Target, a Rieske 2Fe-2S domain-containing protein from Sulfolobaceae: MPLRVRKSDIKVGEKKVFKDGEKEILVIYLGGNKFIAVNNKCPHLGCKLDKTGVIIREELICQCHFTHFSLSTGEPRKGATKKQLIIYKVNDKGDEIEVET

Starting nanobody (both chains numbered sequentially): QVQLQESGGGLVQAGGSLRLSCAASAALSSILIVGWYRQAPGKERAAAAAATSSGSSWAADSVKGRFTISRDNAKNTVYLQMNSLKPEDTAVYYCAALLRLDVDNTYWGQGTQVTVSS

All structures were computed, and every effect reported here reflects a prediction model's assessment of the interface, not a measurement.

The first mutant combined I33V in CDR1 with L98V in CDR3. In the starting nanobody, Ile33 lay against target Val54 and Gln63, and Leu98 against target Ile61 and Phe66. The pair was predicted to be damaging, so the starting design remained the incumbent. No reliable pose emerged. Two shorter side chains may have left this largely nonpolar patch underfilled.

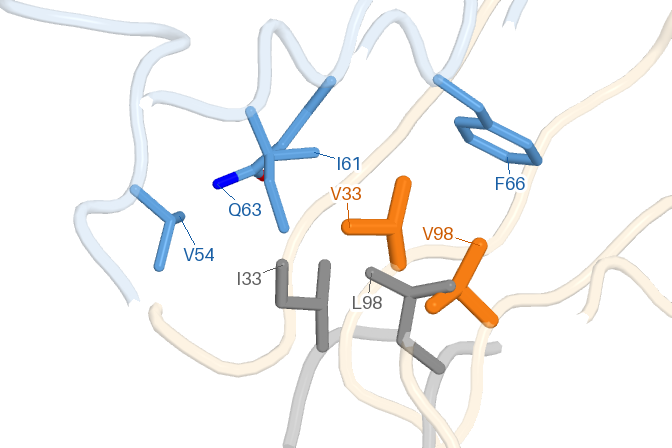
I33V and L98V near target Val54, Ile61, Gln63 and Phe66, with old side chains in gray, new ones in orange and target residues in blue. Dashes in these pictures mark polar contacts in a single prediction; the discussion ignores those that don't recur across predictions.

I33V was next paired with L98P, again altering the residues that met target Val54, Gln63, Ile61 and Phe66. This was computed to be strongly unfavorable, and the nanobody could not be placed with confidence. Proline lacks a backbone NH and may have distorted the base of CDR3.

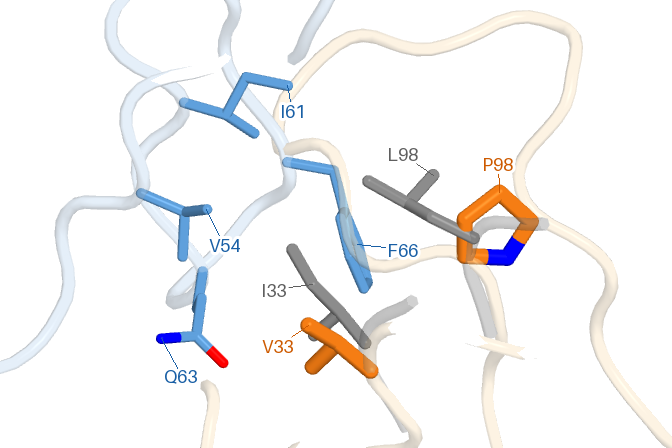
I33V and L98P overlaid on the incumbent's pose, with target Val54, Ile61, Gln63 and Phe66.

L32P and A96P replaced a CDR1 leucine touching target Ile56 and a CDR3 alanine touching target Phe66. Together they were predicted to be severely damaging. The pose was uncertain, and either proline could have strained the backbone.

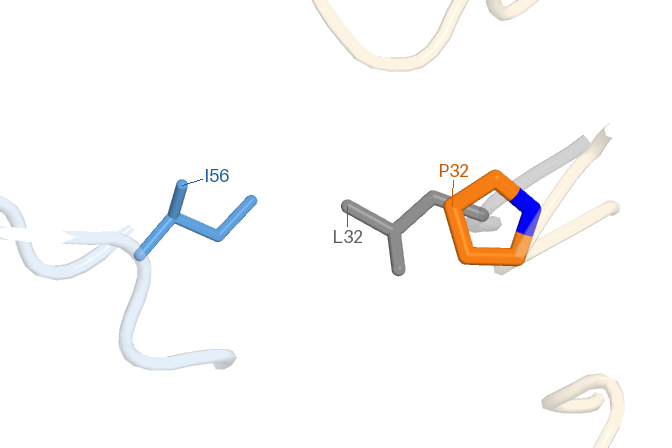
L32P overlaid on the incumbent's pose, beside target Ile56.

In CDR2, T52I was combined with W58F. Binder Thr52 had only grazed target Val54, while Trp58 rested on target Thr52 and Gln63 and hydrogen-bonded to the latter. The mutations were predicted to be tolerated, without gain, and were not kept. Ile52 brushed target Gln63, Phe58 covered target Thr52, Gln63 and Cys64, and binder Arg45 lost its backbone hydrogen bond to target His65. A phenyl ring apparently supplied much of the indole's packing.

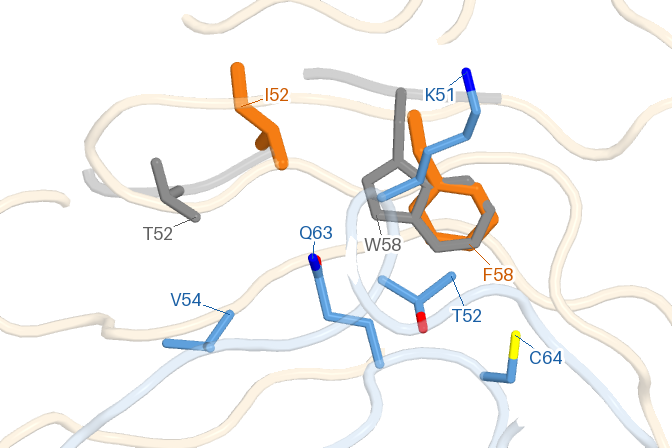
W58F and T52I with target Lys51, Thr52, Val54, Gln63 and Cys64.

L98F and V103I enlarged two CDR3 residues, the leucine on target Ile61 and Phe66 and the valine on target Ile56. The result was computed to be highly unfavorable. There was no dependable structure to inspect, though a rigid ring at position 98 might have crowded target Phe66.

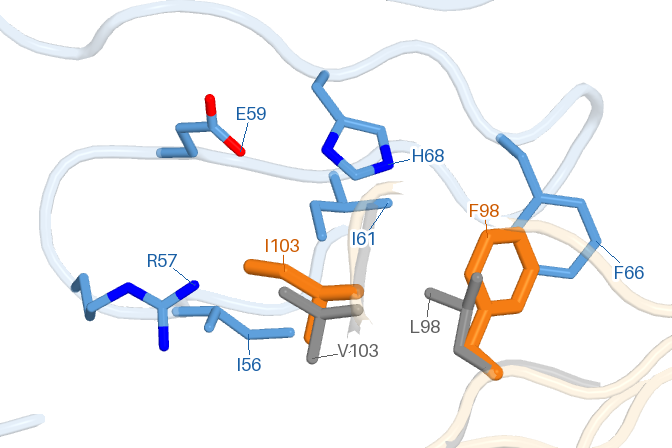
L98F and V103I overlaid on the incumbent's pose, with target Ile56, Ile61, Phe66 and His68.

T106E put a glutamate in place of a CDR3 threonine that leaned on target Phe66. It was predicted to be strongly advantageous, and this mutant became the incumbent. Glu106 still leaned on Phe66. Elsewhere, binder Leu32 reached target Val54, binder Val103 traded target Ile56 for His68, and binder Asp104 no longer sat near the like charge of target Glu59. The contact at position 106 did not itself explain the gain, which may have come from CDR3 settling with less repulsion.

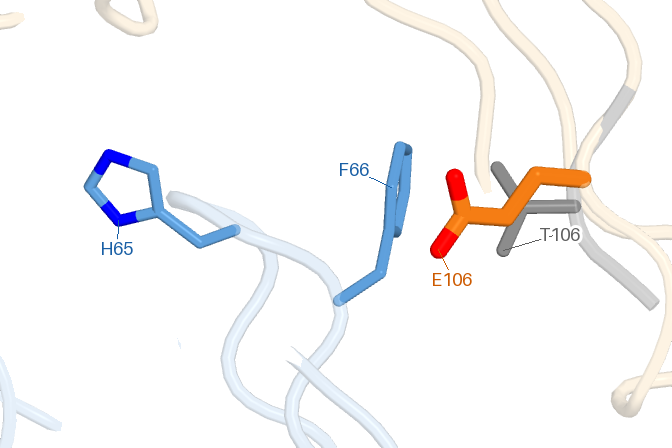
T106E with target His65 and Phe66.

L32P was then made alone, removing a leucine that now spanned target Val54 and Ile56. It was computed to be very unfavorable, and no trustworthy pose resulted. Lost nonpolar coverage and a constrained CDR1 backbone were both plausible causes.

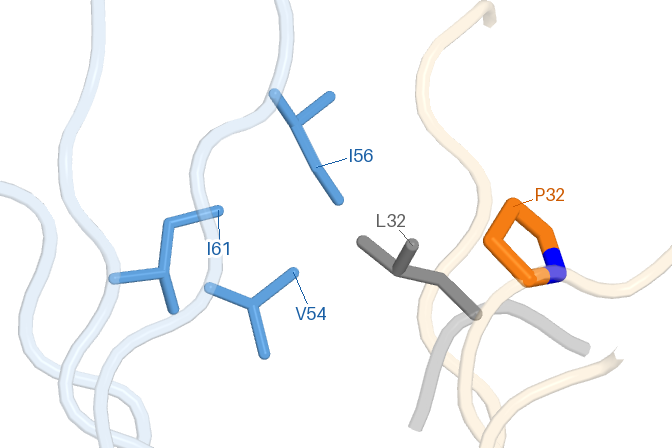
L32P with target Val54, Ile56 and Ile61.

W58Y came with the reversion E106T. Binder Trp58 had contacted target Lys51, Thr52, Gln63 and Cys64, and Glu106 had contacted target Phe66. The combination was predicted to be severely damaging and left the binding mode unresolved. Undoing the earlier gain probably contributed, but the tyrosine's share could not be separated here.

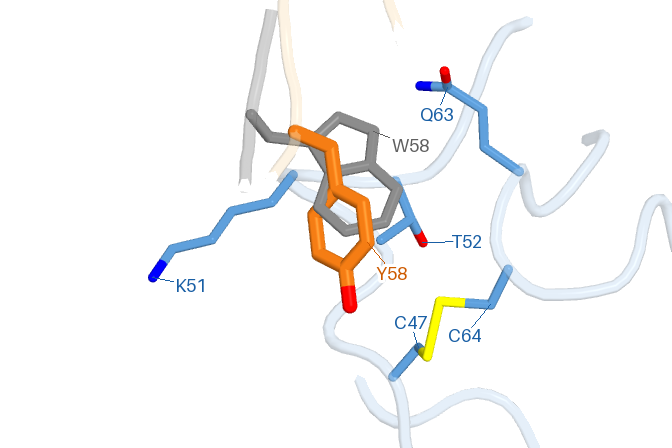
W58Y with target Cys47, Lys51, Thr52, Gln63 and Cys64.

Another mutant carried L32F and D104E. Binder Leu32 had covered target Val54 and Ile56, while Asp104 formed a salt bridge with target Arg77 and met target Lys78 through packing and a backbone hydrogen bond. The pair was computed to be strongly unfavorable. Phe32 kept the leucine's partners, but Glu104 retained only the backbone bond, and binder Val103 left target His68. The longer acid may have been poorly placed to pair with Arg77, although a cost from Phe32 could not be excluded.

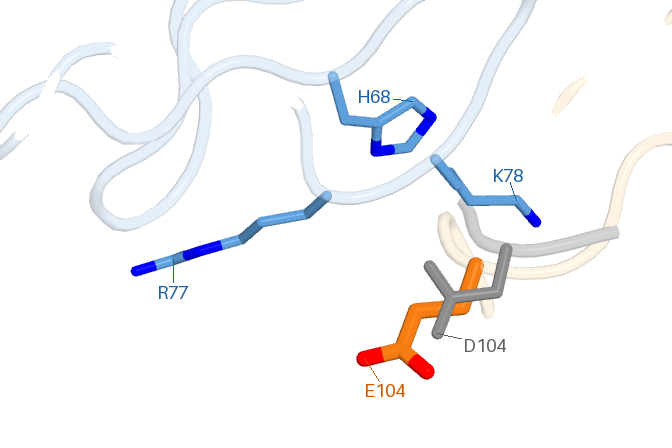
D104E with target His68, Arg77 and Lys78.

L98S and V103L changed the leucine lying on target Ile61 and Phe66 and the valine lying on target Ile61 and His68. They were predicted to be highly damaging. Ser98 scarcely reached Phe66, and Leu103 shifted to target Ile56. Binder Leu32 and Trp58 also lost contacts, though Glu106 gained a salt bridge with target Lys78. A small polar residue probably could not replace the leucine's hydrophobic packing.

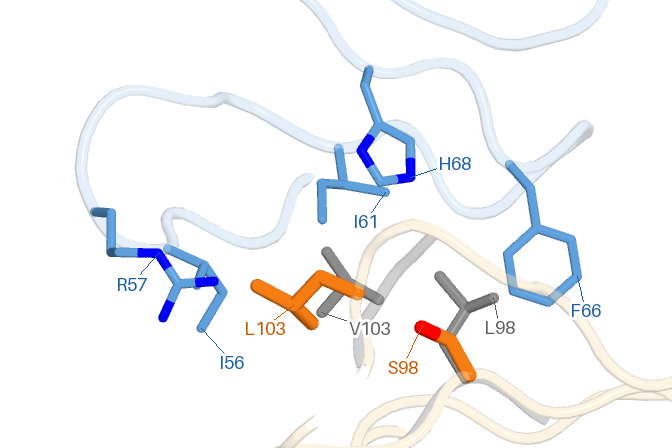
V103L and L98S with target Ile56, Arg57, Ile61, Phe66 and His68.

A51G was combined with V103F. Ala51 in CDR2 had made only glancing contact with target Gln63, and Val103 sat against target Ile61 and His68. Computed to be favorable, this mutant became the incumbent. Gly51 formed a backbone hydrogen bond to Gln63, Phe103 spread across target Ile56, Arg57, Ile61 and His68, and binder Thr52 settled onto target Val54. The broad ring likely buried more surface and glycine may have let CDR2 approach more closely, but neither mutation was tested alone.

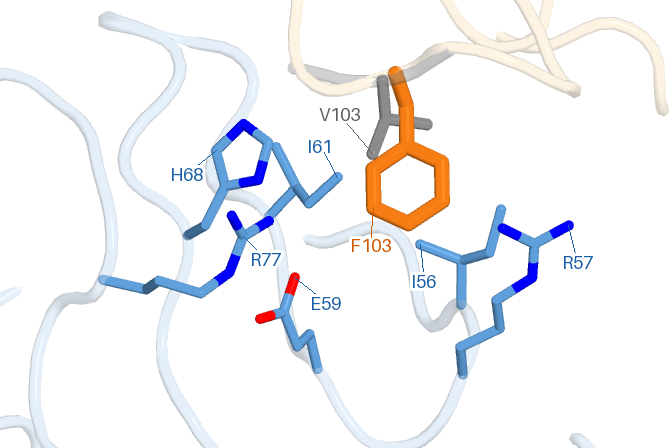
V103F with target Ile56, Arg57, Glu59, Ile61, His68 and Arg77.

E106D shortened the acid resting on target Phe66 by one methylene. The change was predicted to be severely damaging. Asp106 touched target Phe66 and Lys78 and hydrogen-bonded to target His68. Although other contacts also appeared, binder Leu98 came off target Ile61, Leu32 came off target Val54, and Gly51 lost its bond to target Gln63. Negative charge alone was evidently insufficient, and the shorter side chain may have drawn the nanobody away from its best packing.

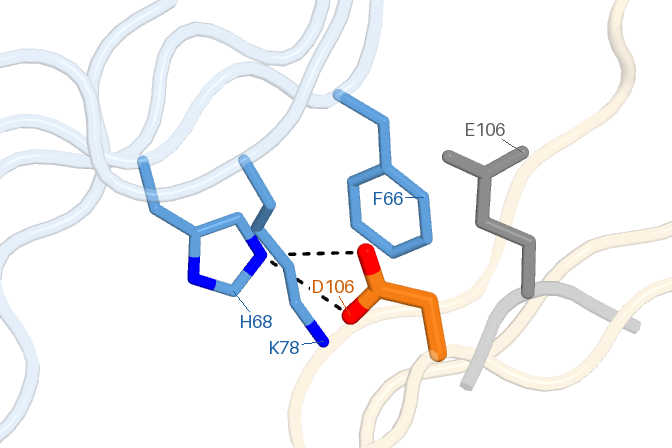
E106D with target Phe66, His68 and Lys78.

W58N and A96V replaced the tryptophan covering target Lys51, Thr52, Gln63 and Cys64 and the alanine next to target Phe66. This mutant was computed to be very unfavorable and yielded no convincing complex. Loss of the aromatic surface, crowding by the branched valine, or both could have been responsible.

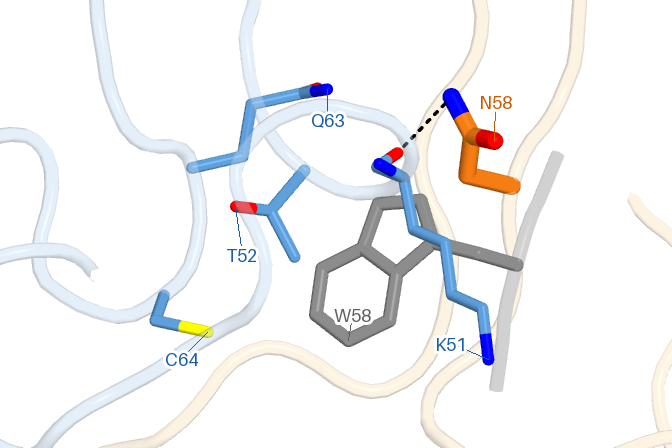
W58N with target Lys51, Thr52, Gln63 and Cys64.

I33T was tried with T52R. Binder Ile33 now touched target Val54, Ile61, Gln63 and Phe66, and binder Thr52 touched Val54. The pair was predicted to be tolerated, leaving the incumbent in place. Thr33 kept Val54 and Gln63, and Arg52 stayed on Val54. Binder Trp58 lost its hydrogen bond to Gln63 and Phe103 left target His68, suggesting that these contacts were dispensable or compensated.

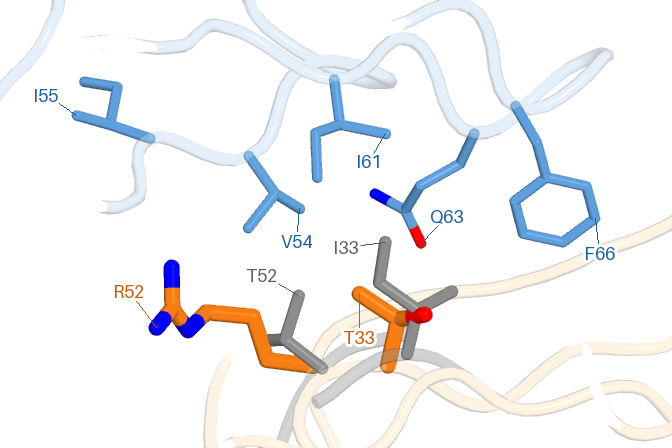
I33T and T52R with target Val54, Ile55, Ile61, Gln63 and Phe66.

W58Y was made on its own, at the residue that packed against target Lys51, Thr52, Gln63 and Cys64 and hydrogen-bonded to Gln63. It was computed to be strongly unfavorable. Tyr58 kept the other partners but lost Gln63 altogether, and binder Gly51 lost its bond to the same residue. Since the tolerated Phe58 had kept its packing against Gln63 in an earlier background, that packing seemed more important than the hydrogen bond. The tyrosine hydroxyl may have displaced the ring.

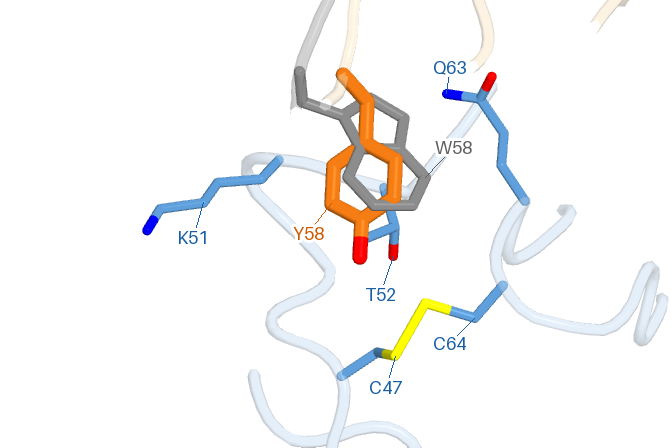
W58Y beside target Cys47, Lys51, Thr52, Gln63 and Cys64.

I33T was also paired with R100Y. Binder Ile33 had contacted target Val54, Ile61, Gln63 and Phe66, whereas Arg100 in CDR3 only skimmed target Ile56 and Arg57. The mutant was predicted to be advantageous and replaced the incumbent. Thr33 held Val54 and Gln63, and Tyr100 just brushed Ile56. Binder Gly51 and Trp58 lost their hydrogen bonds to Gln63, and Ala47 left target Cys64. These contacts did not explain the improvement. The neutral result for I33T with T52R hinted at a role for Tyr100 without isolating it.

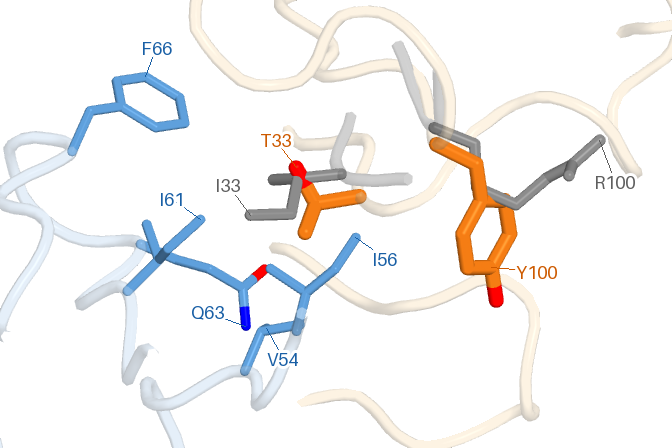
I33T and R100Y with target Val54, Ile56, Ile61, Gln63 and Phe66.

The best design overall carried I33T, A51G, R100Y, V103F and T106E. It was computed to be far more favorable than the start, with a confidently modelled interface.

Its sequence: QVQLQESGGGLVQAGGSLRLSCAASAALSSILTVGWYRQAPGKERAAAAAGTSSGSSWAADSVKGRFTISRDNAKNTVYLQMNSLKPEDTAVYYCAALLYLDFDNEYWGQGTQVTVSS

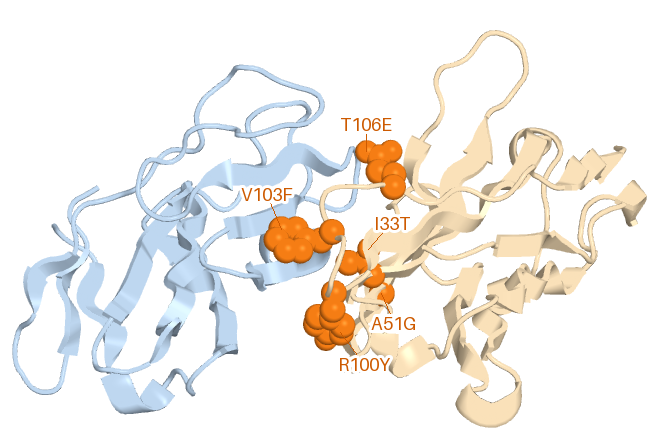
The final complex, with the target in pale blue, the binder in pale orange and side chains that differ from the start as orange spheres.

The predictions favored a binder that surrounded target Phe66 and covered the neighboring nonpolar strand residues Val54, Ile56 and Ile61. Binder Tyr37, Ala96, Leu98, Glu106 and Trp108 enclosed Phe66, with glutamate strongly preferred to threonine or aspartate at 106. Leucines at 32 and 98 and phenylalanine at 103, which arrived together with Gly51, covered the strands. Position 58 suited an aromatic ring able to lie against target Gln63, either tryptophan or, in one paired test, phenylalanine. Binder Asp104 tied CDR3 to target Arg77 and Lys78. Binder positions 33 and 52 were more permissive, accepting threonine at the first and isoleucine or arginine at the second.

The clearest things to avoid were proline at 32, tyrosine at 58 and aspartate at 106. Every mutant that replaced Ala96, Leu98 or Asp104 was also computed to be unfavorable, although each carried a second mutation. Added hydrogen bonds or salt bridges did not rescue predicted binding where the packing of Leu32 and Leu98 was eroded.